Researcher: A phenylalanine on a helix of FlgN, our target, lies where both helices of a 70-residue minibinder meet it.

The target is: MKNRKLTSENLAEFLNFMKEVEIEYSTALSMMKKCENLECDLLHQLEIEKLSVSEKNKLATKLRDCLRDRRYYKNIVEEDAPLANIIGDVDIKKTVHRLEQVLGQIRKAESYHENRKYYPRIMKYEEYKNI

The starting binder is: EEEEEEEDSSSYSRQSMIKLFEKIRKLLDNVIENDDDDDDDDDYPELLELAVELYPLLLKKFQEYFEENQ

Here is the predicted structure of the unmutated complex.
Amino acid sequence: MKNRKLTSENLAEFLNFMKEVEIEYSTALSMMKKCENLECDLLHQLEIEKLSVSEKNKLATKLRDCLRDRRYYKNIVEEDAPLANIIGDVDIKKTVHRLEQVLGQIRKAESYHENRKYYPRIMKYEEYKNI
Amino acid sequence: EEEEEEEDSSSYSRQSMIKLFEKIRKLLDNVIENDDDDDDDDDYPELLELAVELYPLLLKKFQEYFEENQ
């Protein structure tokens, strides 16, 4: 009796986990791409421009920091990729979408039942025993 | 061969997949438990159907992914 909301909570937890993986993966992928673009710009600058020793040192520091950031996001992308790719499958997304609709149905029913007065179909056990 | 030191990302991916399967297994166990409650008019046969459908799909996709990456 007390575990009806446990089902909706378990479903929501499952769906939230899948959603969080997708968001984390897409965010890391976007950031990794930004780092790659910056890397290309810094390497091009180093290749083409005539730079003083001081300017070369500053550029090297920027490139080091950029490569460290790129590695950070690349690690996240690689860690999430198996699960994110599976979650992105059309058949999986279709079923997950149906589960999201079912969660909405469950929560609607829970709200309705919480606001509905219940009248016992039979008397309480104690009353029954005293007949 | 433990393979723990192969790659950190591989270990993380495995942990994430284990977490996902734990969550769907927990959901399935909960749904099956509630299905045995004859007094509950809140039974959701769509939920059981979808969860039973989703679990083997996830398993199949994980197997395919790791076979492609060998």

Modeller: That is target F14, which touches binder L20, K23 and I24 on helix 1 and L54 on helix 2. All structures and binding effects here are inferred by computation, not measured.

Researcher: Does K23Q+Y44W+L47I in the binder favour binding or disfavour it?

Modeller: It is predicted to disfavour it strongly. Originally, K23 forms a salt bridge with target E13, loop residue Y44 rests on target I106, and L47 meets target L11 and V102. The mutant cannot be placed reliably, so the lost charge and the altered shapes are all suspects.

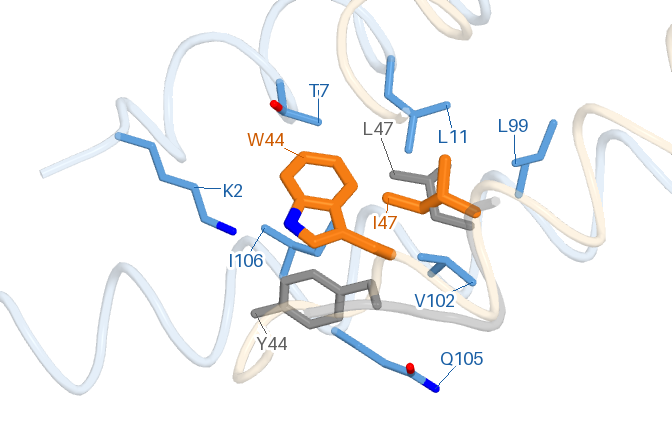
L47I and Y44W near target L11, V102 and I106, with old side chains gray, new ones orange and target residues blue. Dashes in these pictures mark polar contacts in a single prediction; the discussion ignores those that don't recur across predictions.

Researcher: Is D41E likely to hurt the interaction?

Modeller: No, the predicted interaction stays about the same. D41, in the loop, has no steady partner, and the longer glutamate only grazes target R4. The starting design remains the current lead.

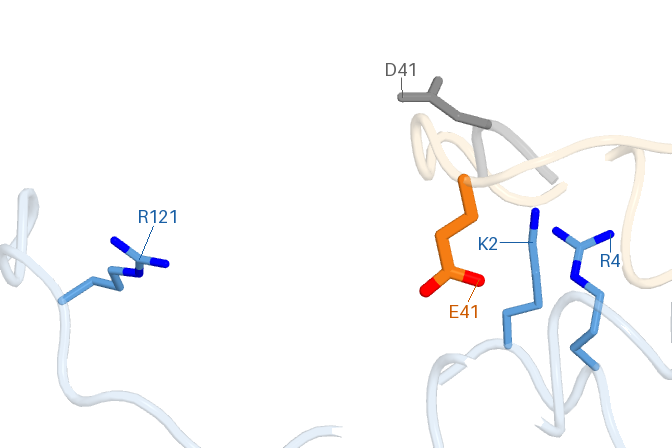
D41E with target K2, R4 and R121.

Researcher: How would you characterise the impact of L27I+L57P+K61G on the bound state?

Modeller: The modelled bound state is greatly destabilised. In the lead, L27 lies against target N10 and L11, L57 skims the surface, and K61 pairs with target D89. No dependable pose emerges afterwards. Proline and glycine could both weaken helix 2, though neither swap is isolated.

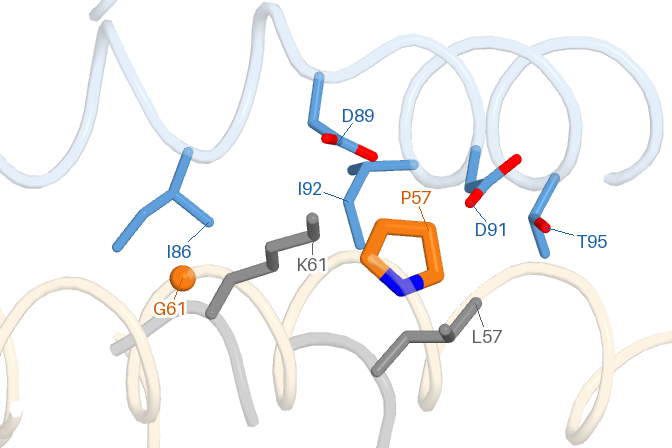
K61G and L57P with target I86, D89 and I92.

Researcher: Does Y12K+M17F+F62A favour binding or disfavour it?

Modeller: It strongly favours predicted binding and becomes the current lead. On helix 1, K12 keeps the tyrosine's contact with target E79 and adds a salt bridge. Binder M17 has no steady contact, whereas the new phenylalanine covers target P82, L83 and I86, a nonpolar patch suited to a ring. On helix 2, shrinking F62 to alanine gives up most of its contact with target I86, and binder S13 also loses target P82. The gains plausibly outweigh these losses, but no single swap can claim the credit.

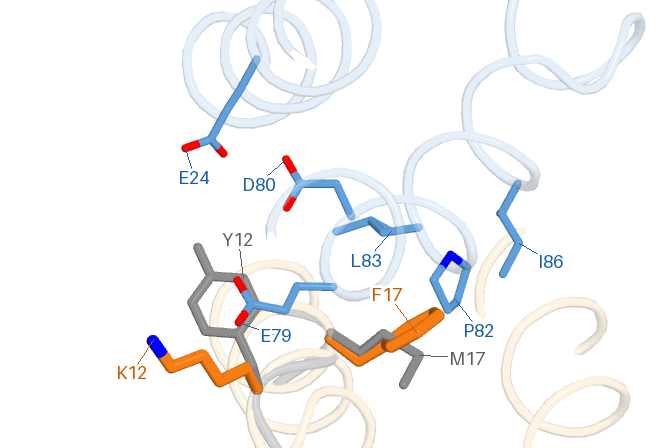
M17F and Y12K with target E79, P82, L83 and I86.

Researcher: Is I24L+N34L+L54Y likely to hurt?

Modeller: Yes, it is expected to hurt badly. The lead's I24 and L54 both press on target F14, while N34 brushes target T7. Tyrosine may be too bulky or polar for the space beside target I92 and T95, but there is no trustworthy pose to separate the swaps.

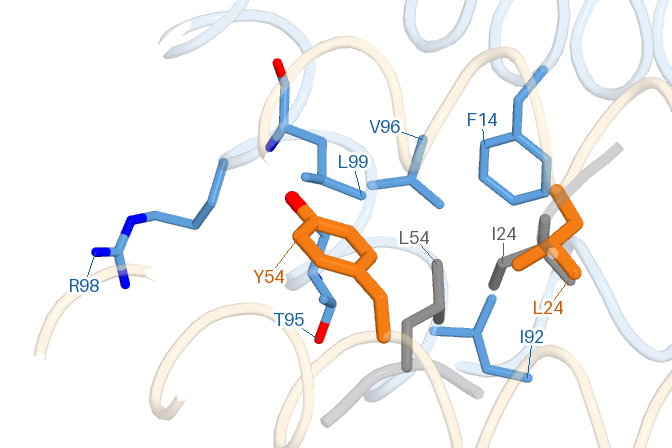
L54Y and I24L with target F14, I92 and T95.

Researcher: What does S13A+L27S+L50N do to the bound state?

Modeller: It is predicted to destabilise it severely, leaving the placement uncertain. In the lead, S13 hydrogen-bonds to the backbone of target E79, L27 meets target L11, and L50 lies along target T95, R98 and L99. Making both leucines polar probably removes hydrophobic packing from both helices.

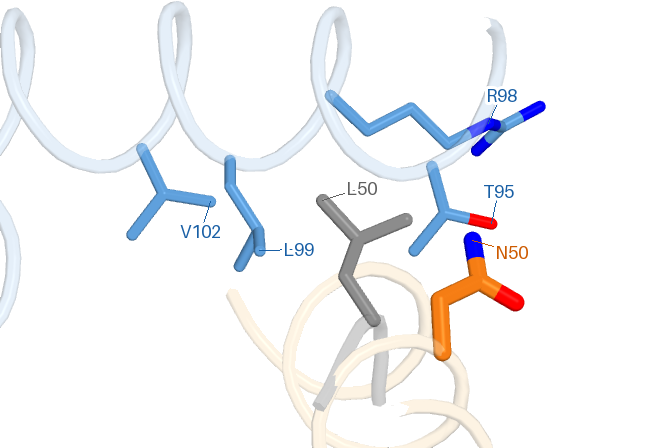
L50N with target T95, R98 and L99.

Researcher: Is binding favoured or disfavoured by D43W+Y44H+L47Y?

Modeller: Heavily disfavoured, in the prediction. Where the loop enters helix 2, the lead's D43 has no steady partner, Y44 touches target T7, and L47 touches target L11. The added rings might crowd this corner, but the mutant has no reliable arrangement to show it.

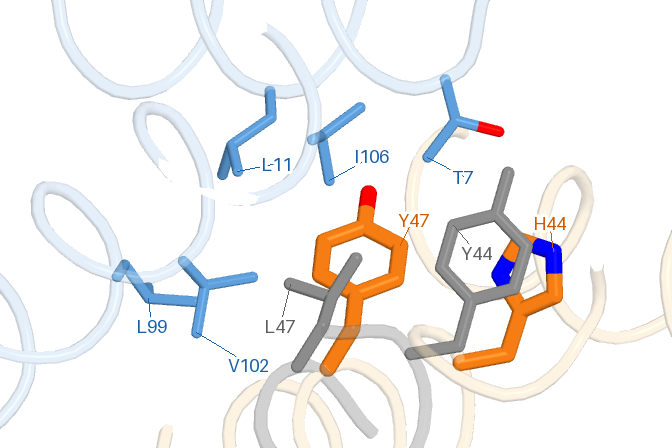
L47Y and Y44H with target T7, L11 and V102.

Researcher: Would L20F alone hurt the interaction?

Modeller: Yes, predicted binding is far worse. L20, on helix 1, nestles among target F14, F17 and M18, and with phenylalanine there the binder finds no convincing position. Both side chains are hydrophobic, which suggests a problem of size or shape.

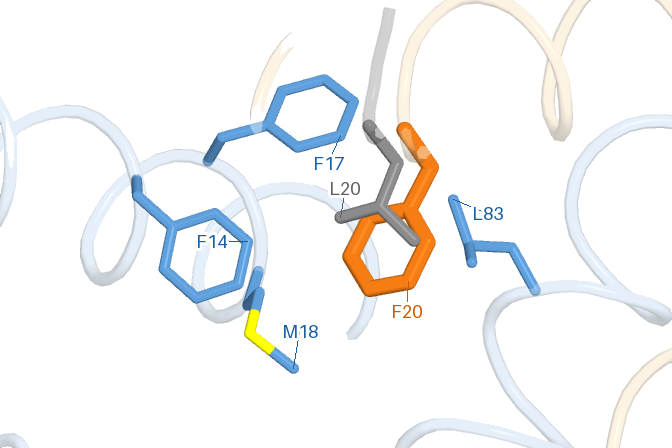
L20F with target F14, F17 and M18.

Researcher: How does L27K affect the bound state?

Modeller: The computed bound state is sharply destabilised, with no settled pose. Leucine here packs against target N10 and L11, and lysine would probably bring an unpaired charge into that contact.

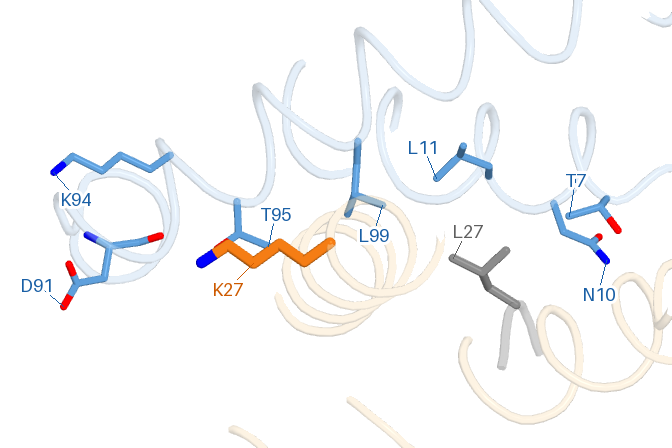
L27K with target T7, N10 and L11.

Researcher: Does F17L+K23R+K26E favour binding or disfavour it?

Modeller: It disfavours modelled binding, so the lead stands. Leucine at binder position 17 only skims target L83 and I86, where the ring packs fully. R23 keeps target F17 but loses target F14, and position 26 trades its salt bridge with target E13 for one with target K5. Other contacts come and go. Poorer cover of the nonpolar patch is one plausible cause among these changes.

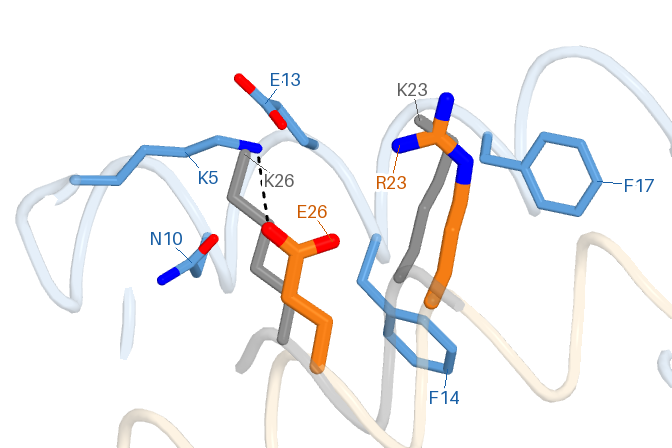
K23R and K26E with target K5, E13, F14 and F17.

Researcher: Is S13I likely to hurt the interaction?

Modeller: No, it is predicted to help, and this mutant becomes the current lead. Serine's hydrogen bond to the backbone of target E79 gives way to packing against target E79 and P82. Nonpolar contact seems worth more here, perhaps because it extends the area covered by binder F17, one helical turn away.

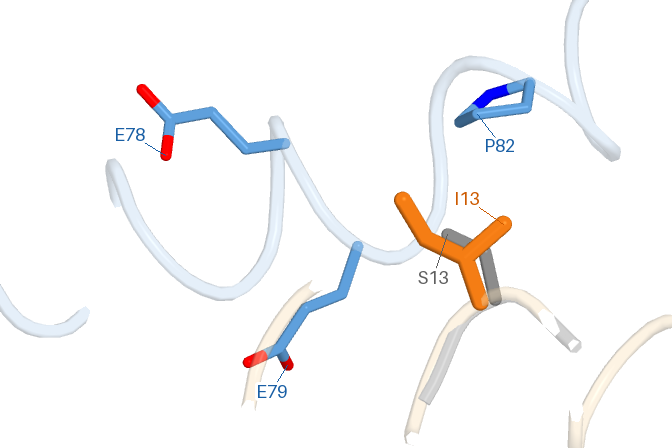
S13I with target E78, E79 and P82.

Researcher: With I13 in place, what is the impact of L20F on the bound state?

Modeller: It is greatly destabilised in the model. The ring touches the same target residues as leucine: F14, F17, M18 and L83. However, binder K23 and L58 both lose target F14, while binder L57 gains target I92. The extra bulk may keep its own contacts at its neighbours' expense.

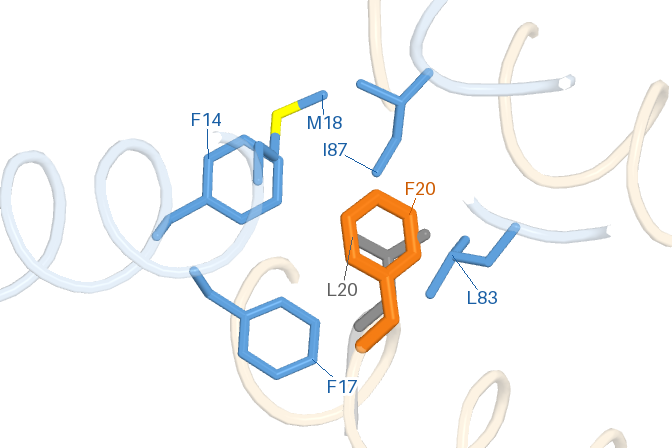
L20F with target F14, F17, M18 and L83.

Researcher: Does I13L+S16E+L54Q favour binding or disfavour it?

Modeller: It strongly disfavours predicted binding, and no clear pose remains. In the lead, I13 meets target E79 and P82, S16 grazes target E79, and L54 sits against target F14, I92 and T95. Glutamate might be repelled by the nearby acid, and glutamine might suit the hydrophobic centre poorly.

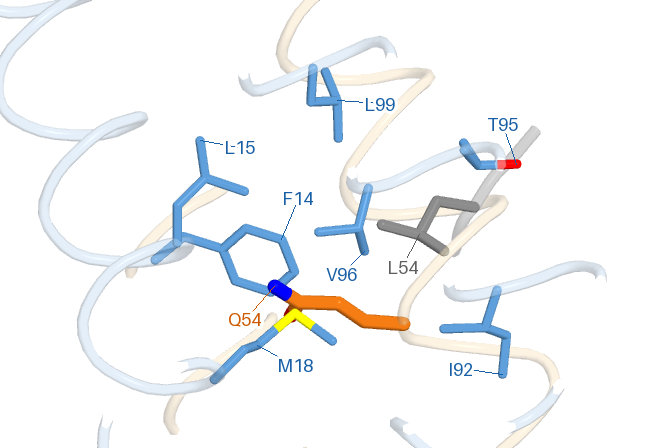
L54Q with target F14, I92 and T95.

Researcher: Would S9L+D35V+L57Q hurt?

Modeller: No, computed binding is about the same, and the lead is kept. L9 packs against target E78 and E79, improving on serine's glancing touch, but binder L20 loses target M18. Position 35 still has no steady partner, and position 57 stays marginal.

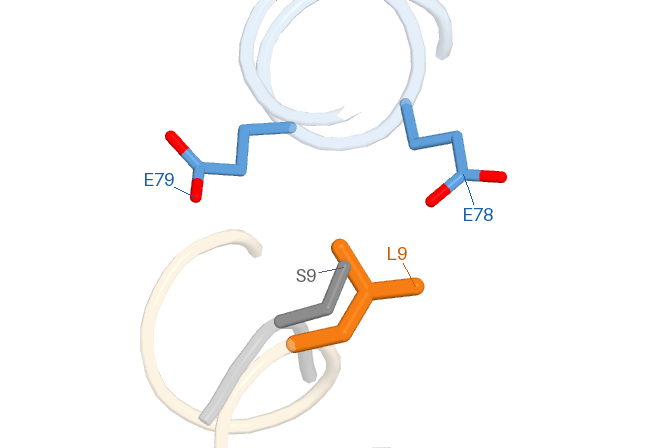
S9L with target E78 and E79.

Researcher: How would you characterise the bound state with S16K+I24A+D37E?

Modeller: Essentially unaltered in the prediction, so these swaps are not kept. Unlike the lightly touching serine, K16 forms salt bridges with target E24 and D80. A24 still meets target F14, binder L27 now reaches it too, and E37 in the loop newly grazes target N3. The contacts do not explain why the added bridges bring no net gain.

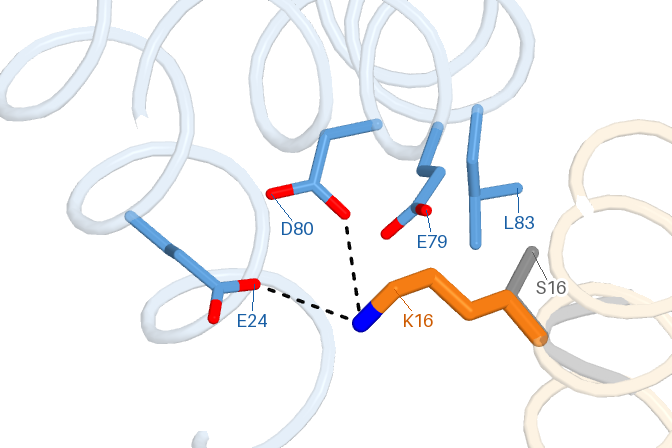
S16K with target E24 and D80.

Researcher: Does L27S+Y44R+L58M favour binding or disfavour it?

Modeller: It is predicted to disfavour it greatly, with no credible placement. The lead's L27 contacts target N10 and L11, Y44 contacts target I106, and L58 contacts target F14 and I92. Every mutant replacing L27 fares badly, which makes serine a suspect, although the other swaps may contribute.

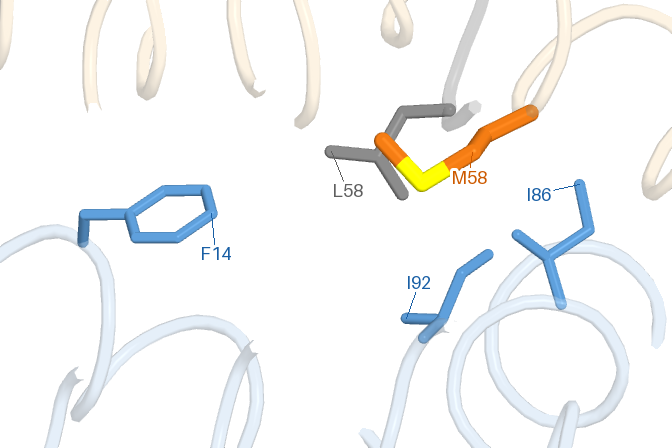
L58M with target F14, I86 and I92.

Researcher: Which design is best overall?

Modeller: The one carrying Y12K+S13I+M17F+F62A, with a confidently modelled interface and far better predicted binding than the start.

Its sequence is: EEEEEEEDSSSKIRQSFIKLFEKIRKLLDNVIENDDDDDDDDDYPELLELAVELYPLLLKKAQEYFEENQ

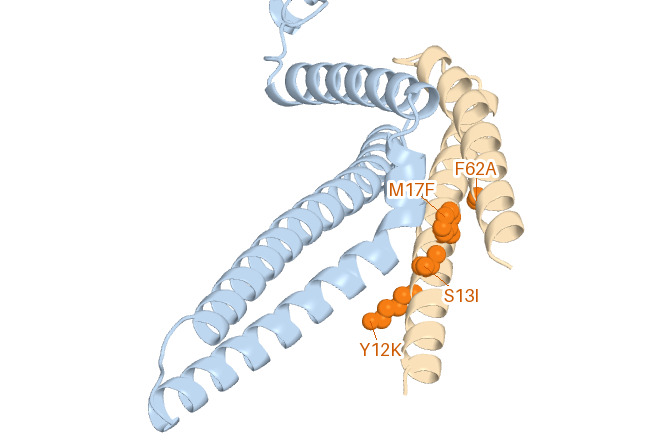
The final complex, with the target pale blue, the binder pale orange and the side chains changed from the start as orange spheres.

Researcher: What does this target want from a binder?

Modeller: The predictions favour an aliphatic centre, with binder leucines 20, 27, 47, 50, 54 and 58 covering the surface around target L11, F14, I92 and L99. Single swaps support L20 and L27, while the evidence for the others comes from combinations. Beside that centre, they favour isoleucine at binder position 13 and, probably, phenylalanine at 17, over target P82, L83 and I86. At the rim, the best design sets binder K12 against target E79, K23 and K26 against target E13, and K61 against target D89, though extra salt bridges need not help.

They argue against a bulky ring at binder position 20 or lysine at 27 and, less directly, against polar replacements for the central leucines or helix-breaking residues in helix 2.